Side-chain swaps in a minibinder against the toxin RelE

The target is the addiction module toxin RelE from Candidatus Paceibacterota, possibly just one domain of it: MYAVKFTRSAKKSFSKIATREQKRIALAIEKLAQDPTIGKSLKGVLKNLWSLRIGAYRVIYQIVKKELVIMVFAVGHRREIYR

The starting design is a 94-residue minibinder: MTIYEAYRLLLRALGSEEDLLEAFAEVYLDAELNGEGAAVLESRENGETIYDLYRRIDGQAYRIRLSLENAEKTTLTPVSREEYRRAIAEFESQ

The two are predicted to dock like this:
């Protein structure tokens, strides 16, 4: 089972998300801790990163196998663009 | 995010490979969520490692070019739709 950690930037972004949505994302992240490969791997320069879609949110993360860690790099959503 | 916000984020991250990867992830994620797509390509020029990030904002394609060895050479350049599409295809083929 993997431990989940956030980069400083990801933690800051996550903290700005409404508490209700934070709980939804946290539940999805628990699934990552059980099976980190449920996301989609990225390409090229980003090949060691993965993306997981959670409703309107998306999480970019890294699987650090030797440390049994999932490092969350970014959390984002679509709320700001259509204004 | 605006193209200028993306540029500043990447420029500030040139201090370390880990910070740069985080910045790439953030800009890439923003592009994906907005349906505009992004590419991050690596190349070498004259012994320097160059990263080119491509994305489109409001119909205009841009390239943000980063030099790990020379941060002041970092540039933001409008590019053609053809160049943008080639970059996306190359990124996706990797």
């Amino acid at each position: 089972m993997y431990a989940v950690k956030f980069t400083r930037s990801a933690k800051k972004s996550f903290s700005k998300i409404a508490t209700r949505e934070q709980k939804r994302i946290a539940l999805a992240i628990e699934k990552l801790a059980q099976d980190p490969t449920i996301g989609k791997s990225l390409k090229g320069v980003l090949k060691n990163l993965w993306s997981l879609r959670i409703g309107a949110y998306r999480v970019i993360y890294q699987i650090v196998k030797k440390e049994l860690v999932i490092m969350v790099f970014a959390v984002g959503h679509r709320r700001e663009i259509y204004r | 995010m605006t193209i200028y916000e993306a540029y500043r984020l990447l420029l500030r991250a040139l201090g370390s490979e880990e910070d740069l990867l985080e910045a790439f992830a953030e800009v890439y994620l923003d592009a994906e969520l907005n349906g505009e797509g992004a590419a991050v390509l690596e190349s070498r020029e004259n012994g320097e490692t160059i990263y080119d990030l491509y994305r489109r904002i409001d119909g205009q394609a841009y390239r943000i070019r980063l030099s790990l060895e020379n941060a002041e050479k970092t540039t933001l350049t409008p590019v053609s739709r053809e160049e943008y599409r080639r970059a996306i295809a190359e990124f996706e083929s990797q």

The binder lays its second helix across the target's sheet and neighboring loops. Along that helix, Leu21, Glu22 and Ala25 meet the target's Phe73, Leu29 lies against Ile60, and Glu32 and Leu33 reach Arg58. The binder's Phe24, Tyr28, Val40, Tyr51, Phe91 and Gln94 gather around the target loop from Leu42 to Leu46.

All structures here are models, and every verdict on binding is a prediction from the modeled interface, not a measurement. Each mutant is built on and compared with the baseline, the leading design at that point.

Mutant 1. Leu33Asp replaces a leucine lying against the target's Arg58, Gly76, His77 and Arg78. The swap is computed to be strongly unfavorable. The aspartate forms salt bridges with both arginines, but the binder shifts, and its Ala25 and Leu29 lose the target's Phe73 and Ala74, respectively. Exposed ion pairs probably fail to repay the lost nonpolar contact.

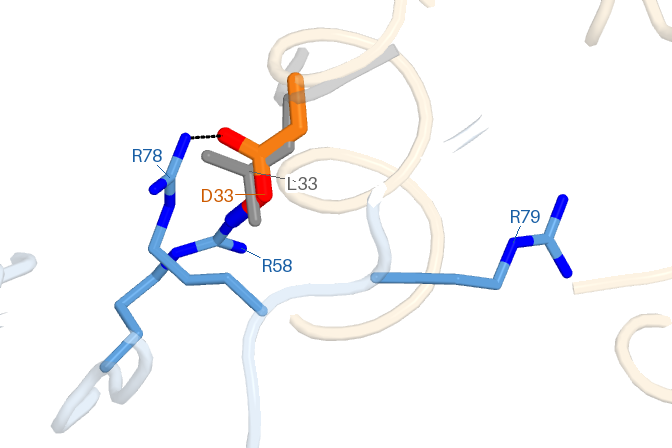
Leu33Asp near the target's Arg58, Arg78 and Arg79, with the old binder laid onto the new pose, the old side chain gray, the new one orange and target residues blue. Only one of the repeated predictions is pictured each time, with dashes for its possible hydrogen bonds; the text goes by what most predictions agree on, which may be fewer bonds.

Mutant 2. Leu41Ile/Gln94Arg changes a strand residue that grazes the target's Val45 and the terminal residue, which rests on Gly44. The pair is predicted to be deleterious. Ile41 remains marginal, and Arg94 only brushes Gly44. A positive charge near the target's Lys43 could be unwelcome, though neither swap is tested alone.

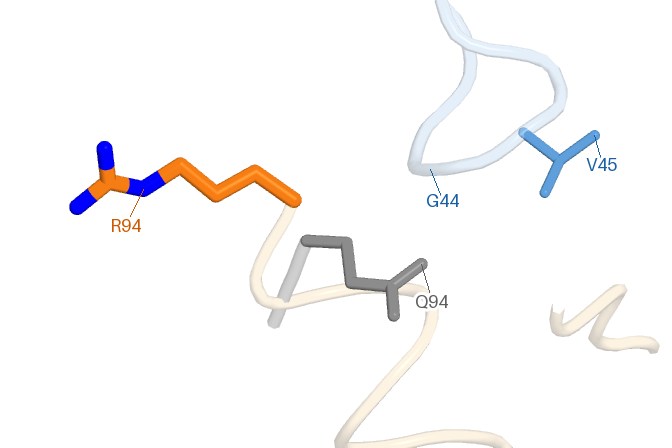
Gln94Arg beside the target's Gly44 and Val45.

Mutant 3. In Leu29Lys/Asp30His, the leucine sits against the target's Arg58, Ile60, Ala74 and Val75, while the aspartate has no lasting contact. This mutant is predicted to be severely deleterious, and the model cannot place it reliably. The lysine is the likelier culprit, since it would put a positive charge on a nonpolar patch beside an arginine.

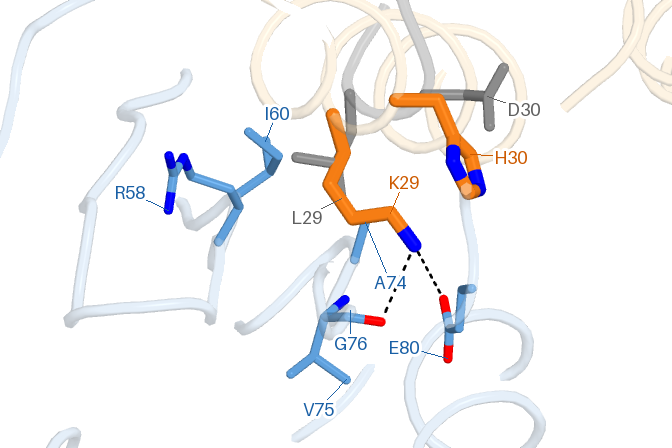
Leu29Lys/Asp30His with the target's Arg58, Ile60, Ala74 and Val75.

Mutant 4. Glu22Val/Glu26Ile exchanges two glutamates, the first touching the target's Thr7 and Phe73, the second skimming Ser9 and Ala74. Together they are computed to be favorable, and this becomes the baseline. Val22 contacts Leu49 and Phe73, and Ile26 reaches Ile60, Ile81 and Tyr82. The binder repositions, bringing its Met1 and Leu9 onto Tyr82 and its Glu18 onto Phe73, while its Leu21 leaves Leu49 and Phe73. Branched hydrocarbons presumably suit this greasy surface better than carboxylates do.

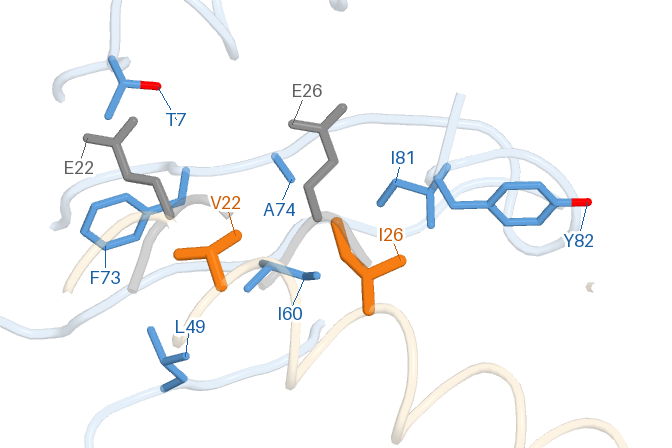
Glu22Val/Glu26Ile among the target's Leu49, Ile60, Phe73, Ile81 and Tyr82.

Mutant 5. Glu18Trp/Asn34Trp replaces the glutamate on the target's Phe73 and an asparagine just within reach of Arg79. The result is computed to be highly unfavorable. Trp18 spreads over Leu49, Gln62 and Phe73, while Trp34 hardly meets Tyr82. The binder's Ile3 gains Ile81 and Tyr82, but Met1 and Leu9 lose Tyr82 and Ile26 loses Ile81. The added bulk may disturb the fit around those two target residues.

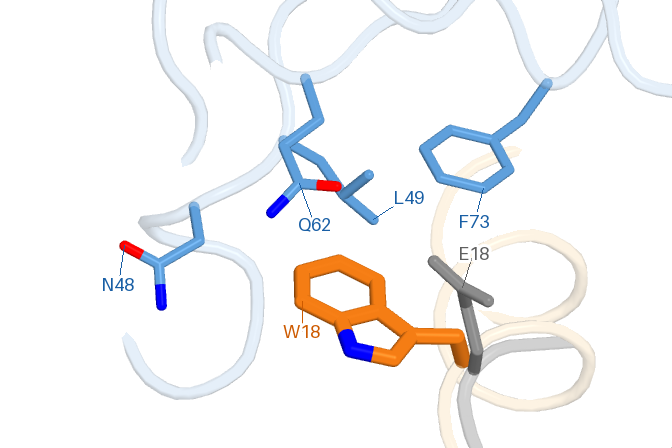
Glu18Trp with the target's Asn48, Leu49, Gln62 and Phe73.

Mutant 6. Met1Tyr/Glu18Leu alters binder residues that touch the target's Tyr82 and Phe73, respectively. The combination is predicted to be deleterious. Leu18 keeps Phe73, but Tyr1 makes only glancing contact with Ile81 and Tyr82, and the binder's Leu9 also lets go of Tyr82. A rigid ring may fit here less easily than flexible methionine.

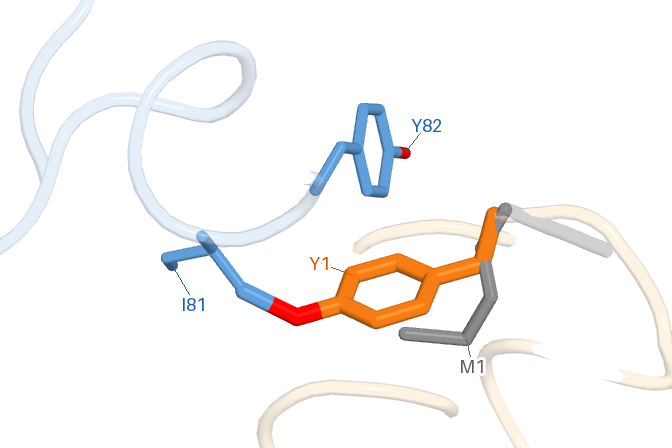
Met1Tyr next to the target's Ile81 and Tyr82.

Mutant 7. Met1Ser/Tyr28Phe shortens the residue on the target's Tyr82 and removes the hydroxyl from the ring on Leu46. The change is computed to be very unfavorable, with no dependable binding arrangement. Serine offers much less nonpolar surface than methionine, but the hydroxyl may matter too, and the two effects cannot be separated.

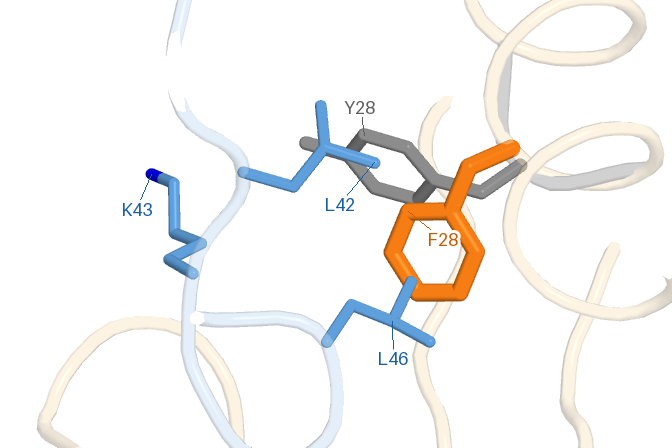
Tyr28Phe, laid onto the earlier design's pose, near the target's Leu42, Lys43 and Leu46.

Mutant 8. Glu18Ser/Leu33Phe acts on the glutamate at the target's Phe73 and the leucine now lying along Arg78 and Arg79. These swaps are predicted to be strongly deleterious. Ser18 scarcely reaches Phe73, and Phe33 retains only Arg78. The binder's Met1 and Leu9 come off Tyr82, and Ile26 comes off Ile81. Those losses apparently outweigh a new backbone hydrogen bond from the binder's Leu29 to Arg58.

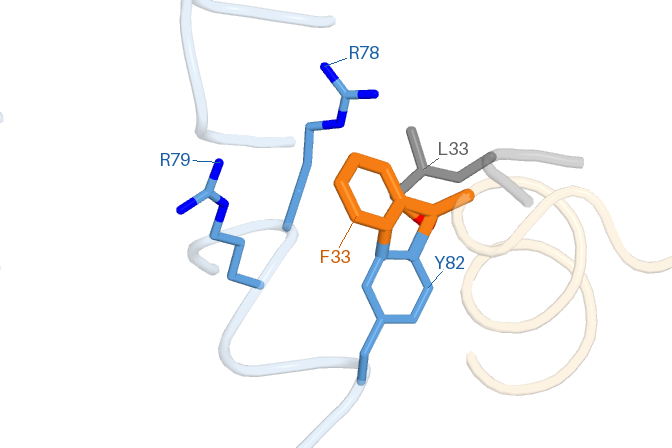
Leu33Phe with the target's Arg78, Arg79 and Tyr82.

Mutant 9. Glu18Gln turns the carboxylate beside the target's Phe73 into an amide of similar size. This single swap is predicted to be beneficial and is carried forward. Gln18 touches the same ring, so no new contact accounts for the gain. Keeping the shape while dropping the charge plausibly makes partial burial cheaper.

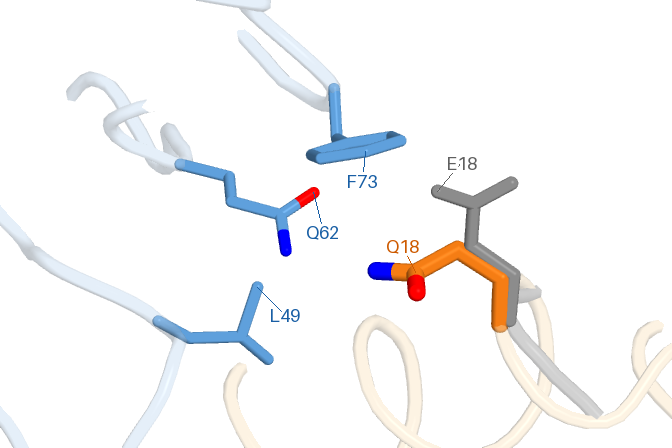
Glu18Gln near the target's Leu49, Gln62 and Phe73.

Mutant 10. Leu9Trp/Glu32Asp enlarges a first-helix residue on the target's Tyr82 and shortens a glutamate now paired with the target's Lys40. The mutant is computed to be heavily unfavorable. Neither new residue holds a contact, and the binder's Glu5 loses Tyr82 as well. Tryptophan may be too large for leucine's place, and aspartate too short for the salt bridge.

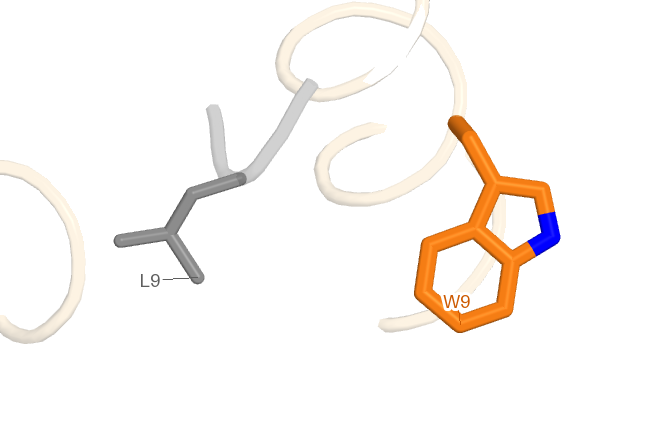
Leu9Trp with the old binder laid onto the new pose and no target residue near enough to draw.

Mutant 11. Gln18Ser/Leu21Thr puts small polar residues where the binder touches the target's Phe73 and Leu46, respectively. The pair is predicted to be sharply deleterious, and its placement on the target becomes uncertain. Trimming both side chains probably leaves too little to cover these hydrophobic residues.

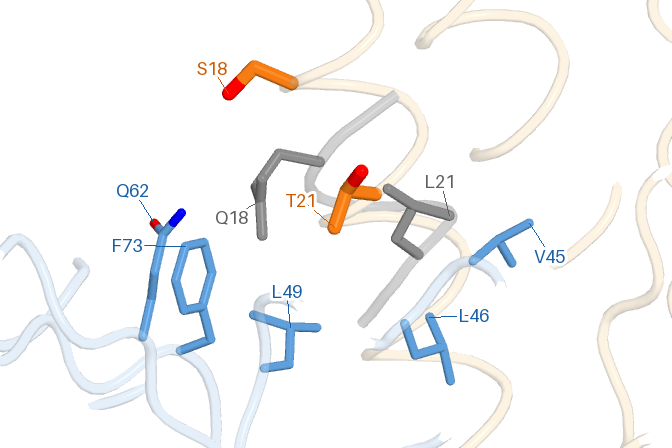
Gln18Ser/Leu21Thr with the target's Val45, Leu46, Leu49 and Phe73.

Mutant 12. Gln18Phe/Leu21Gln revisits those two contacts with the target's Phe73 and Leu46. It is computed to be unfavorable by a wide margin. Phe18 stays on Phe73, while Gln21 trades Leu46 for a hydrogen bond to the target's Val45 backbone. The binder's Val22 loses Leu49, and Leu9 loses Tyr82. The hydrogen bond looks like poor compensation for leucine's nonpolar contact.

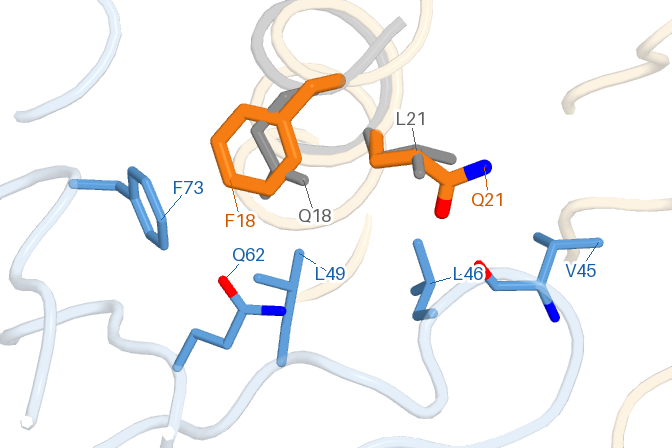
Gln18Phe/Leu21Gln beside the target's Val45, Leu46, Leu49 and Phe73.

Mutant 13. Glu32Arg/Asn34Gln reverses the charge paired with the target's Lys40 and lengthens an asparagine that now has no regular partner. The result is predicted to be beneficial and becomes the baseline. Neither Arg32 nor Gln34 keeps a consistent hold on the target, so the contacts do not explain the gain. The Lys40 salt bridge appears dispensable.

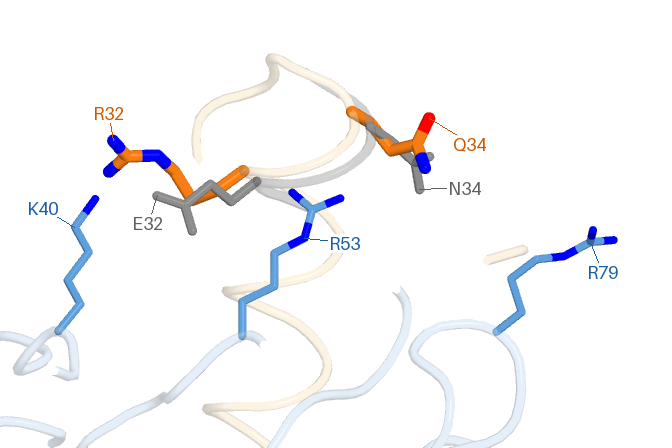
Glu32Arg/Asn34Gln with the target's Lys40, Arg53 and Arg79.

Mutant 14. Leu9Phe/Phe91Tyr changes the leucine on the target's Tyr82 and the ring against Lys43. Jointly, the swaps are computed to be strongly unfavorable. Tyr91 adds a hydrogen bond to the Lys43 backbone, but Phe9 disengages, and the binder's Glu5 loses both Tyr82 and a salt bridge to the target's Arg83. As with tryptophan, an aromatic residue at position 9 seems to fit poorly.

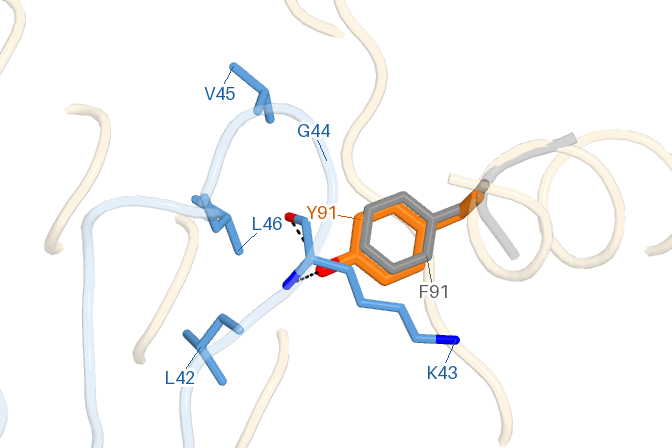
Phe91Tyr against the target loop from Leu42 to Leu46.

Mutant 15. Ile26Glu restores the starting residue where isoleucine touches the target's Ile60, Ile81 and Tyr82. The reversion is predicted to be deleterious. Glu26 keeps Ile60 and makes a backbone hydrogen bond with Tyr82, but no longer rests on Ile81 or Tyr82, and the binder's Glu5 loses Arg83. This isolates a contribution from Ile26, most likely its hydrophobic fit.

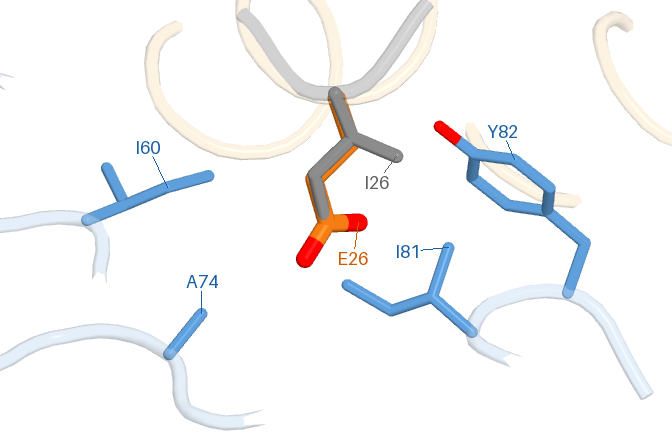
Ile26Glu among the target's Ile60, Ala74, Ile81 and Tyr82.

Mutant 16. Leu21Lys/Leu33Asp puts charges in place of leucines on the target's Leu46 and Arg78. This is computed to be unfavorable. Lys21 only skims Val45, Leu46 and Leu49. Asp33 pairs with Arg58 and Arg78, while the binder's Met1 and Glu5 lose Tyr82, and Glu5 loses Arg83. Again, salt bridges seem unable to offset the contacts surrendered.

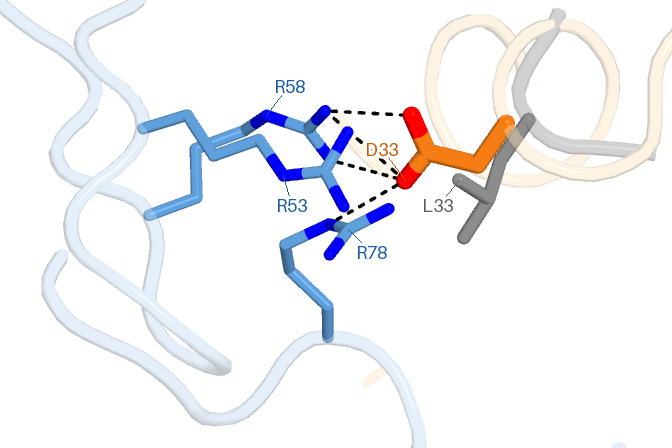
Leu33Asp near the target's Arg53, Arg58 and Arg78.

Mutant 17. Leu33Asp/Phe91Tyr changes the residues lying against the target's Arg78 and Lys43. The combination is predicted to be deleterious. Asp33 bridges to Arg58 and Arg78, and Tyr91 hydrogen-bonds to the Lys43 backbone, yet the binder's Met1 and Glu5 lose the same partners as in mutant 16. That repetition points toward the shared aspartate.

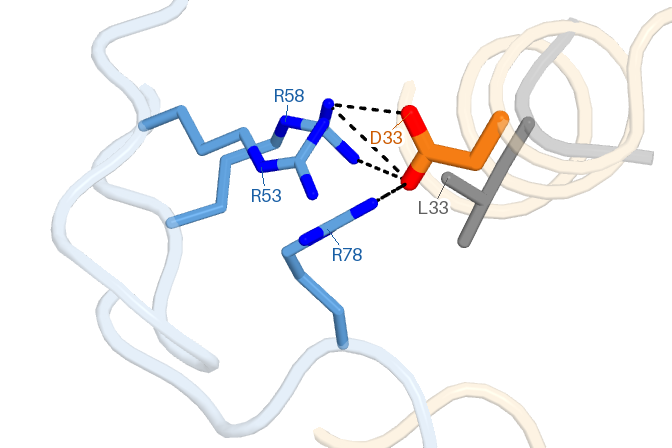
Leu33Asp with the target's Arg53, Arg58 and Arg78.

The best design overall is mutant 13, which carries Glu18Gln/Glu22Val/Glu26Ile/Glu32Arg/Asn34Gln. Its interface is modeled with confidence, and it is predicted to bind far better than the start.

Its sequence is: MTIYEAYRLLLRALGSEQDLLVAFAIVYLDARLQGEGAAVLESRENGETIYDLYRRIDGQAYRIRLSLENAEKTTLTPVSREEYRRAIAEFESQ

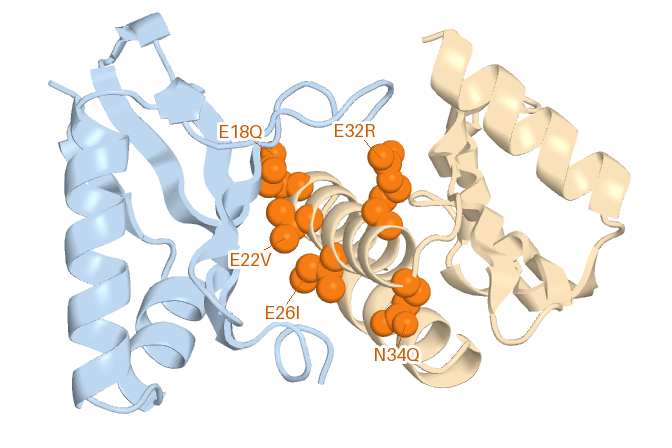
The final complex, with the target pale blue, the binder pale orange and side chains that differ from the start as orange spheres.

For this target, the predictions favor a mostly nonpolar face on the binder's second helix. That means Leu21 and Tyr28 on the target's Leu46, Val22 on Leu49 and Phe73, Ile26 on Ile60, Ile81 and Tyr82, Leu29 on Leu42, Arg58 and Ile60, and Leu33 along Arg78. At position 18, glutamine is preferred to glutamate beside Phe73. Single swaps support Gln18, Ile26 and Leu33, while the other preferences rest on paired swaps or modeled contacts.

Around that helix, the models favor keeping Met1, Glu5 and Leu9 against the target's Tyr82, with Glu5 also pairing with Arg83. On the other flank, the binder's Val40 and Tyr51 cover Val45, Phe91 and Glu92 meet Lys43, and Gln94 rests on Gly44. Arg32 and Gln34 are favored together, for reasons that remain unclear.

The predictions argue against aromatics at binder position 9, polar or charged residues at 21, lysine at 29, and acids at 26 or 33. Although RelE is rich in lysine and arginine, a new salt bridge or hydrogen bond is expected to be a poor trade when it costs nonpolar contact, especially around the target's Ile81 and Tyr82.